The target is a stress-response A/B barrel domain-containing protein from Catenulispora. The site considered here is formed by two helical stretches, a loop that follows the first of them, and a short piece of strand. It offers small nonpolar side chains, a proline, a phenylalanine, several polar and charged groups, and backbone available for hydrogen bonding.

Target sequence: MIRSILLLKFTPEATEAQIDAFATALSQVPFERRRHFEFHRDARLTDDAMDAAVIADFDDEEAYRAWLDDPGHHKVRSEFLDPIRKQRERLLFRI

The starting design is a 94-residue minibinder that meets the site mainly through its second and third helices: SNANADAIVEEFERQDKLSPEELKEKRKNFVGFFKWIEKVKEEVKNGEKKENLEIVIIAMDIIYANFKDKKFDVKVLKKLLEENKKELEELAKQ

This is the structural model for those sequences.
């Protein structure tokens, strides 16, 4: 199983509703090979942290690659993430 | 209880496209979705944050389309989303 951690920093203009729309819509993309989904805001314990994390698990590498190409995932990213994303970092590992 | 989320998940269960584990996850996510819709209804009712109405409607449309594109029967989902859209529009009129 592949665990994906996506760390996000949002633009200063991003609103709570824009962030909520992204998290909600991403969680609701139908994708049978995604086994887990979590979205977390940073706890603001330091000045230099990212703003949010997406944690998702995929059956295998092929499932993760299919997720990257999923049309529903692309719609959510283009509509809700791309307008408010300043920075994005990834870590992918086997579990 | 969260009647909207329950109705949608019960209908998706009948369609046999999701495992029991996936149904639990979808129920949790739909509970959160309808809680967010209720939060926006309160903001609109109070004359606040008009842009959130548009964002919620776009999110409803994209969520609907994603299930439809994956060949789910979306009649229950569509009905509940349309009911909530109408209520939001009425609240926006004051």
């Amino acid at each position: 199983m592949i665990r994906s951690i996506l760390l996000l920093k949002f633009t200063p203009e991003a609103t709570e509703a824009q962030i909520d729309a992204f998290a909600t819509a991403l969680s609701q993309v139908p994708f049978e090979r995604r086994r887990h989904f979590e979205f977390h805001r940073d706890a603001r314990l330091t000045d230099d942290a990212m703003d949010a994390a997406v944690i998702a698990d995929f059956d295998d590498e092929e499932a993760y690659r299919a997720w990257l190409d999923d049309p529903g995932h692309h719609k959510v990213r283009s509509e809700f993430l791309d307008p408010i994303r300043k920075q994005r970092e990834r870590l992918l590992f086997r579990i | 209880s969260n009647a909207n989320a329950d109705a949608i998940v019960e209908e998706f269960e009948r369609q046999d496209k999701l495992s029991p584990e996936e149904l639990k996850e979808k129920r949790k996510n739909f509970v959160g979705f309808f809680k967010w819709i209720e939060k926006v209804k309160e903001e609109v009712k109070n004359g606040e944050k008009k842009e959130n109405l548009e964002i919620v409607i776009i999110a409803m449309d994209i969520i609907y389309a994603n299930f439809k594109d994956k060949k789910f029967d979306v009649k229950v989902l569509k009905k509940l989303l349309e009911e909530n859209k109408k209520e939001l529009e009425e609240l926006a009129k004051q």

Nothing here is measured in a laboratory: the structures are predicted, and each effect is judged by the prediction model's score for the interface. Each round makes one replacement in the running best, which at first is the starting design.

Round 1 makes Ile58Ser in the binder's third helix, and the variant is a better predicted binder. The isoleucine lies against target Glu79 and Phe80, whereas the serine touches only Phe80. Elsewhere, binder Lys26, Trp36 and Ile55 gain contacts, while Asn29 loses its hydrogen bonds and Asn66 leaves target Pro30. A smaller side chain may let the helices settle differently, and it removes hydrocarbon from beside a carboxylate. Ser58 is carried forward.

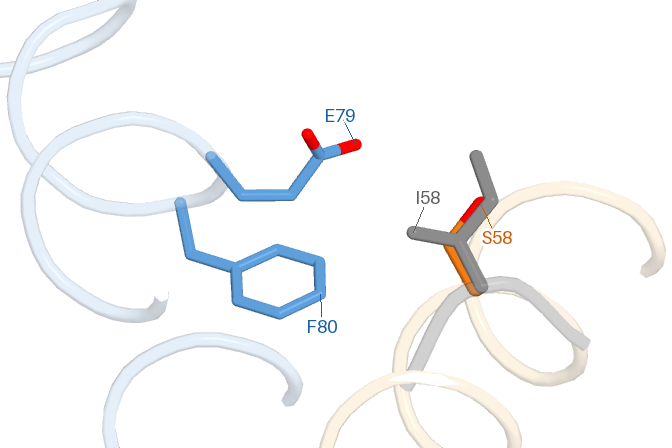
Ile58Ser is shown with the old side chain in gray, the new one in orange, and target Glu79 and Phe80 in blue. These views use one predicted model apiece and draw its polar contacts as dashes; a bond that most other predictions lack is treated as absent in the text.

Round 2 tries Ile63Leu in the same helix, which is far inferior by the score. The isoleucine fits against target Thr24, Ala25 and Gln28, but with leucine the model cannot place the binder reliably. The two residues are alike in size and hydrophobicity, so the likely issue is shape: isoleucine branches next to the backbone, leucine one carbon farther out. Ile63 stays.

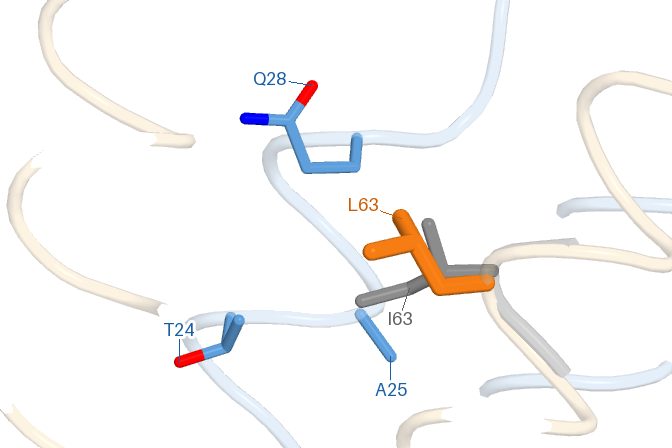
Ile63Leu is laid onto the earlier design's pose beside target Thr24, Ala25 and Gln28.

In round 3, the loop replacement Asp16Gly gives a better predicted binder. Neither residue keeps a steady contact with the target, so the contacts do not explain the gain. Glycine removes a negative charge and allows more backbone conformations, either of which might help indirectly. Gly16 joins Ser58 in the running best.

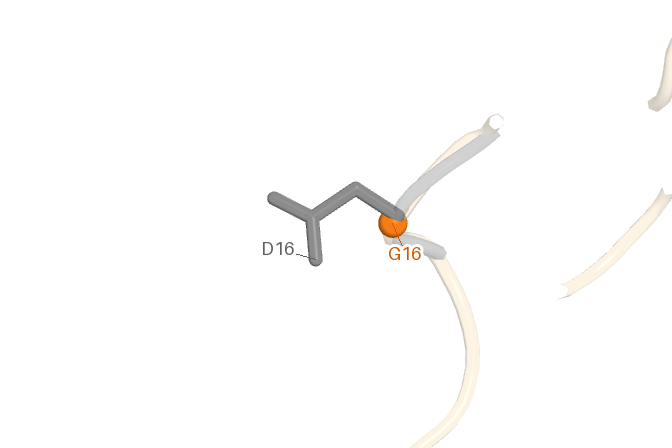
Asp16Gly is shown with no target residue close enough to be drawn.

Phe67Asn, in round 4, makes a much poorer predicted binder. From the third helix, the phenylalanine rests on target Gln28 and Pro30; with asparagine, no dependable arrangement of the complex emerges. Aromatic faces pair well with proline rings, and a short polar amide probably cannot cover the same surface. The phenylalanine is kept.

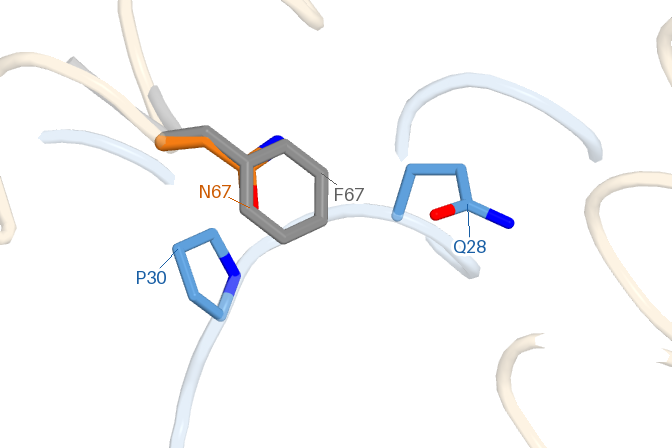
Phe67Asn is shown with target Gln28 and Pro30.

Round 5 returns to position 58 with Ser58Asn, and the result is far inferior by the score. Serine sits against target Phe80, while asparagine only grazes it, although neighboring binder Ala59 now reaches the ring. Since serine outranks both nonpolar isoleucine and polar asparagine, small size seems to matter more here than polarity alone. Ser58 remains.

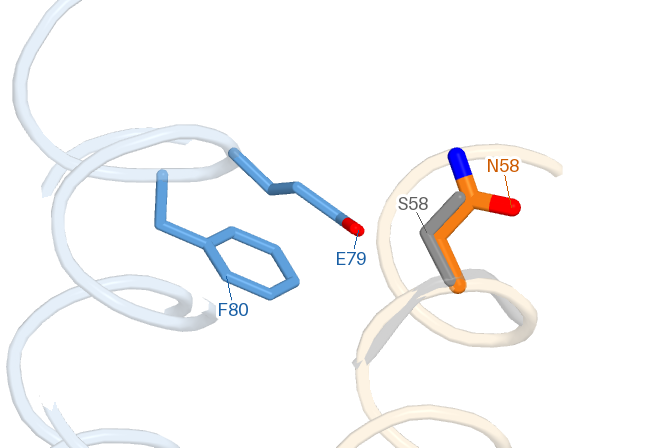
Ser58Asn is shown beside target Glu79 and Phe80.

Round 6 puts Phe33His into the second helix and yields a much poorer predicted binder. The phenylalanine covers target Thr24, and the histidine variant has no trustworthy position on the target. Histidine keeps a flat ring but is smaller and more polar, which may make it a poor partner for the threonine methyl group or disturb the binder's own packing. The replacement is dropped.

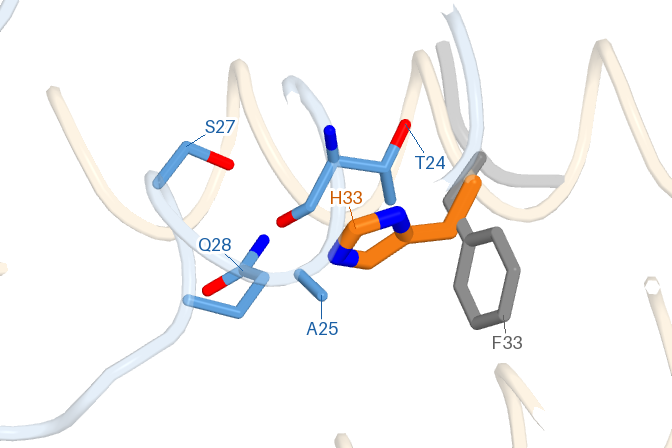
Phe33His is overlaid on the earlier design's pose, with target Thr24, Ala25, Ser27 and Gln28.

With Lys26Leu, also in the second helix, the round 7 variant is far inferior by the score. The lysine donates hydrogen bonds to the backbone of target Ser27 and Val29, and it both lies against Gln28 and bonds to it through its own backbone. Leucine hardly reaches Gln28. Binder Asn29 regains its hydrogen bonds, while Asn66 loses one to target Gly72. The lysine's bonds appear to be worth more than any repulsion from nearby target Arg34, and Lys26 stays.

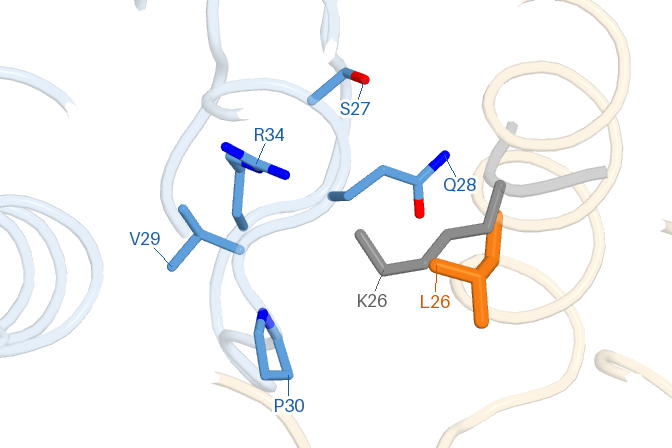
Lys26Leu is shown with target Ser27, Gln28, Val29, Pro30 and Arg34.

Round 8 tests Glu22Gln, one turn earlier in that helix, and it is superior by the score. The glutamate merely rests against target Glu32, whereas the glutamine forms hydrogen bonds to the backbone of Glu32 and Arg34. The amide keeps nearly the same reach, adds a donor and removes a negative charge next to an acidic residue, which together plausibly account for the gain. Gln22 enters the running best.

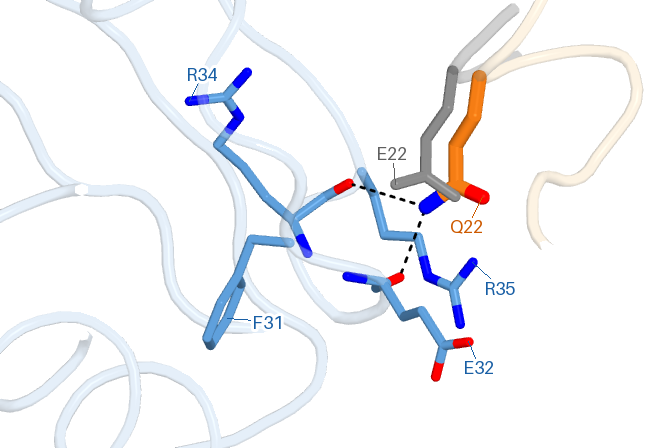
Glu22Gln is shown with target Phe31, Glu32, Arg34 and Arg35.

In round 9, Ile55Lys in the third helix produces a much poorer predicted binder. Both side chains touch target Ala17 and Gln18, so a change of partners does not explain the drop. One possibility is that a flexible, charged chain pays a price for leaving water where a compact hydrophobic one does not. Ile55 is retained.

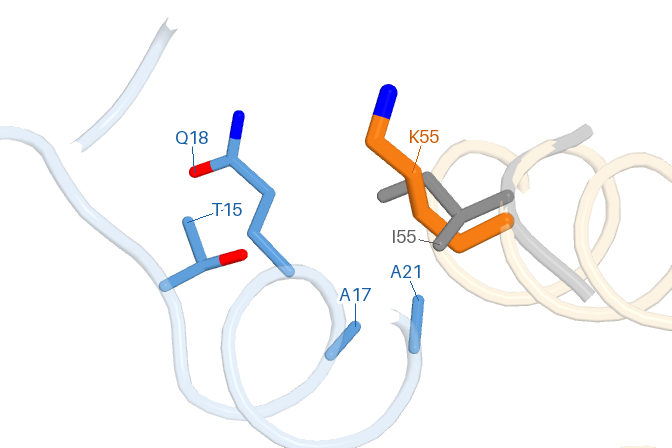
Ile55Lys is shown near target Thr15, Ala17, Gln18 and Ala21.

Phe30Leu, the second-helix replacement of round 10, is superior by the score. Leucine lies against target Gln28 just as phenylalanine does, which leaves the reason open. The smaller side chain may fit more easily while keeping the surface nonpolar. Leu30 is carried forward.

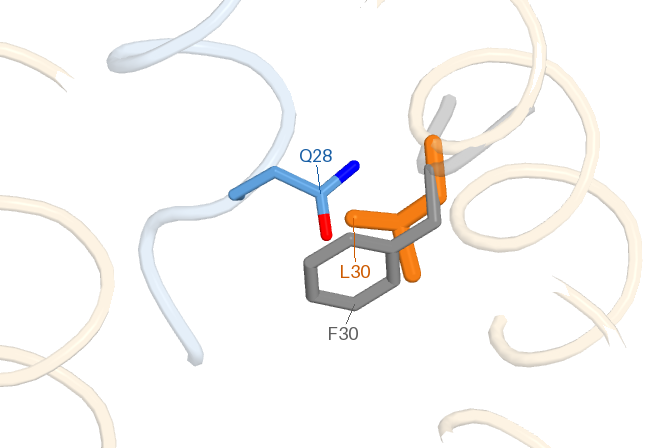
Phe30Leu is shown next to target Gln28.

Round 11 changes the adjacent residue, Asn29Glu, and the variant is a poorer predicted binder. Either side chain touches target Ser27. New contacts appear elsewhere, including a salt bridge from binder Lys39 to target Asp20, but binder Lys26 loses its hold on target Gln28 and Val29. The added carboxylate, about a turn from Lys26, may draw that lysine away from the target. Asn29 stays.

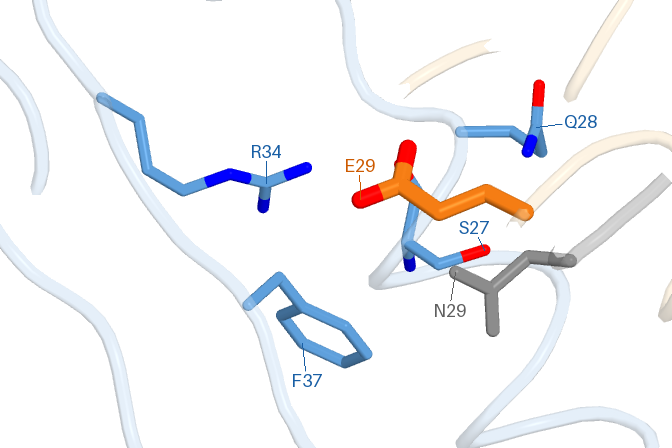
Asn29Glu is shown with target Ser27, Gln28, Arg34 and Phe37.

Round 12 revisits position 63 with Ile63Phe, which is far inferior by the score. In place of the isoleucine's fit against target Thr24, Ala25 and Gln28, the model finds no convincing complex. The ring is probably too bulky, and taken with the leucine result this suggests a space closely matched to isoleucine. The running best is unchanged.

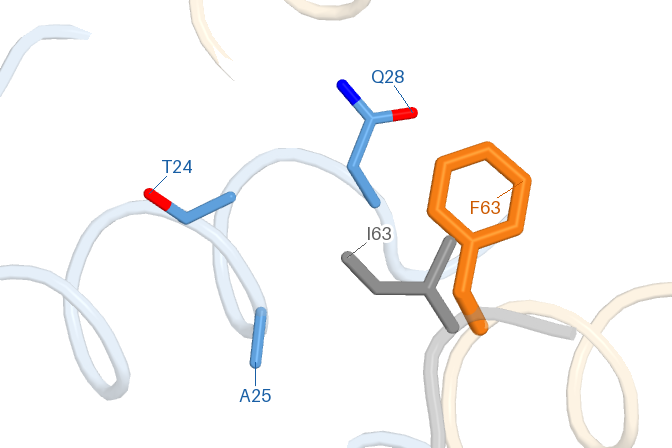
Ile63Phe is shown with target Thr24, Ala25 and Gln28.

In round 13, Glu21Asp in the second helix leaves the score about level. The glutamate only brushes target Arg35, and the shorter aspartate makes no lasting contact. The charge is conserved, and so marginal a contact seems to contribute little. The running best keeps Glu21.

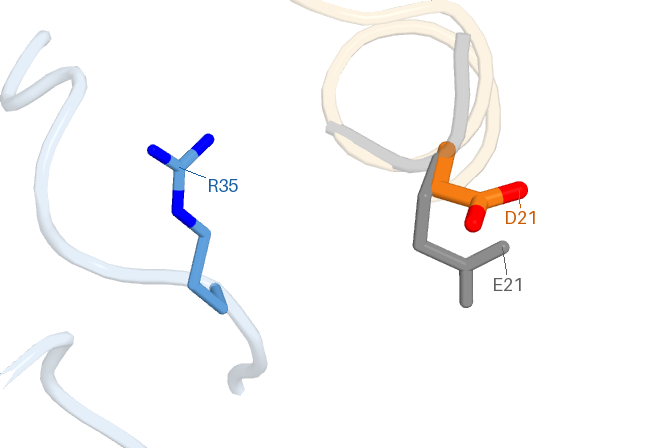
Glu21Asp is shown near target Arg35.

Round 14 makes Phe72Leu in the loop after the third helix, giving a poorer predicted binder. The phenylalanine reaches target Pro30, while leucine has no consistent partner. Binder Lys28 and Asn29 gain hydrogen bonds, but Gln22 and Lys26 lose some of theirs. The ring may therefore help to seat the binder along the whole target loop, and it is kept.

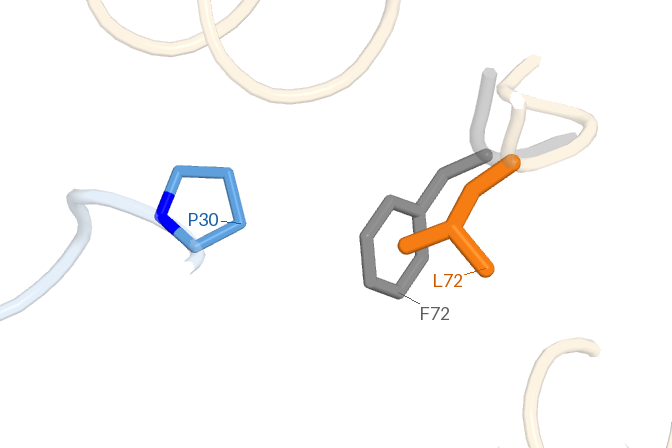
Phe72Leu is shown beside target Pro30.

Ile62Pro, in round 15, is far inferior by the score. The isoleucine leans on target Phe80, and with proline the binder's placement becomes uncertain. Proline lacks the backbone amide hydrogen that a helix uses, so it probably distorts the third helix as well as removing nonpolar contact. Ile62 remains.

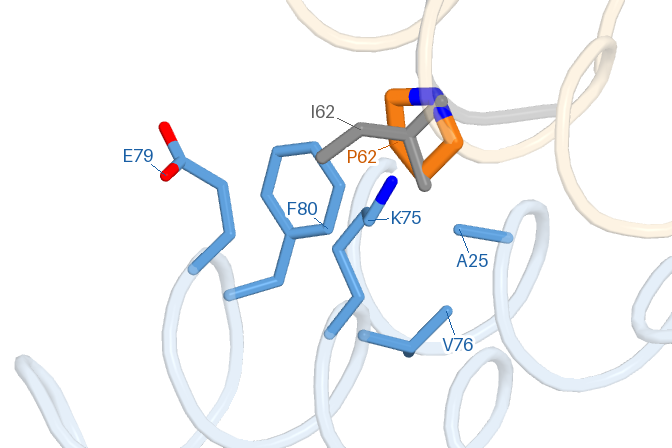
Ile62Pro is laid onto the earlier design's pose, with target Ala25, Lys75, Val76, Glu79 and Phe80.

Round 16 tries Phe67Met, and the variant is a much poorer predicted binder. Methionine keeps the contact with target Pro30 but gives up Gln28. Binder Lys26 gains a hydrogen bond to Gln28 while losing those to the backbone of target Ser27 and Val29. With both asparagine and methionine ranking far below phenylalanine, the position appears to need a broad, rigid ring and not simply hydrophobicity. Phe67 stays.

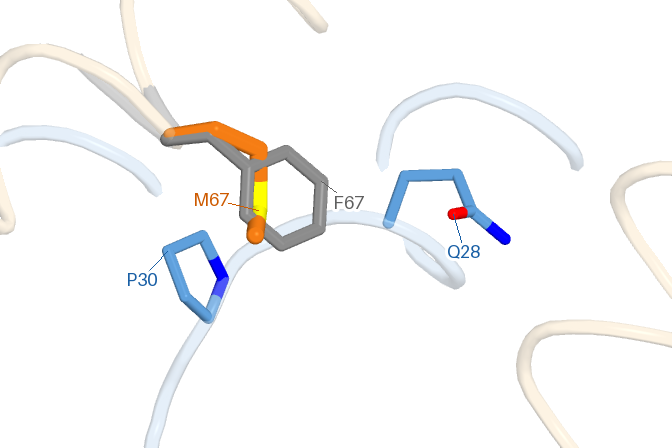
Phe67Met is shown with target Gln28 and Pro30.

Round 17 reverses a charge with Lys26Glu, which is far inferior by the score. Where lysine bonds to target Ser27, Gln28 and Val29, glutamate leaves the model without a reliable binding mode. An acid might seem a good match for target Arg34, but a carboxylate cannot donate hydrogen bonds to backbone carbonyls. As with leucine, the missing donor is the likely cause, and Lys26 is kept.

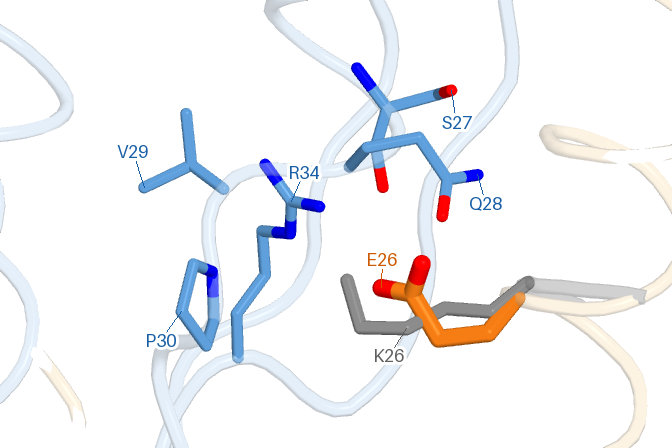
Lys26Glu is overlaid on the earlier design's pose, with target Ser27, Gln28, Val29, Pro30 and Arg34.

The best design overall is the round 10 variant, Asp16Gly/Glu22Gln/Phe30Leu/Ile58Ser. It is a far better predicted binder than the starting design, and its interface is modelled with confidence.

Its sequence is: SNANADAIVEEFERQGKLSPEQLKEKRKNLVGFFKWIEKVKEEVKNGEKKENLEIVISAMDIIYANFKDKKFDVKVLKKLLEENKKELEELAKQ

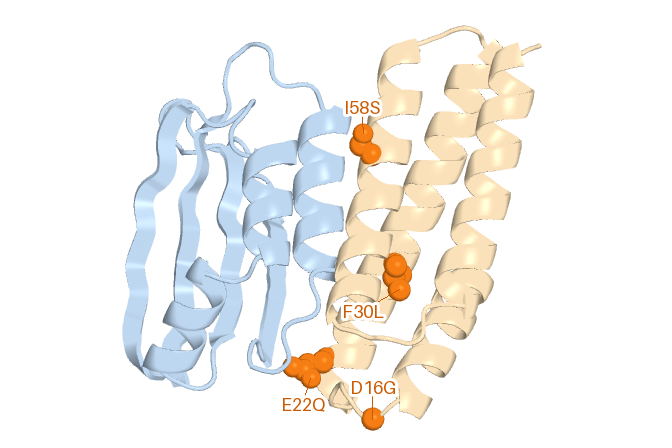
The whole final complex is shown with the target in pale blue, the binder in pale orange, and the side chains that differ from the start as orange spheres.

Against this target, the predictions favor closely fitted nonpolar side chains along the stretch from target Ala17 to Pro30. Binder Ile55 meets target Ala17 and Gln18, Phe33 covers Thr24, and Ile63 fits against Thr24, Ala25 and Gln28. Around target Pro30, aromatic rings are preferred at binder positions 67 and 72, whereas leucine outranks phenylalanine at position 30, beside target Gln28. At target Phe80, the favored pairing is a small serine at binder position 58 with isoleucine at 62.

The predictions also favor long hydrogen-bond donors facing the backbone in and just before the target loop: binder Lys26 for target Ser27 and Val29, and binder Gln22 for target Glu32 and Arg34. The modelled interface includes further contacts that no round tests directly, among them binder Trp36 against target Ala17, Asp20 and Ala21, and salt bridges from binder Asp69 and Lys70 to target Lys75 and Asp70, respectively. The changes predicted to weaken the binder are loss of the donor at 26, an acid at 29, histidine at 33, lysine at 55, a larger side chain at 58, proline at 62, a different shape at 63, and removal of the ring at 67 or 72.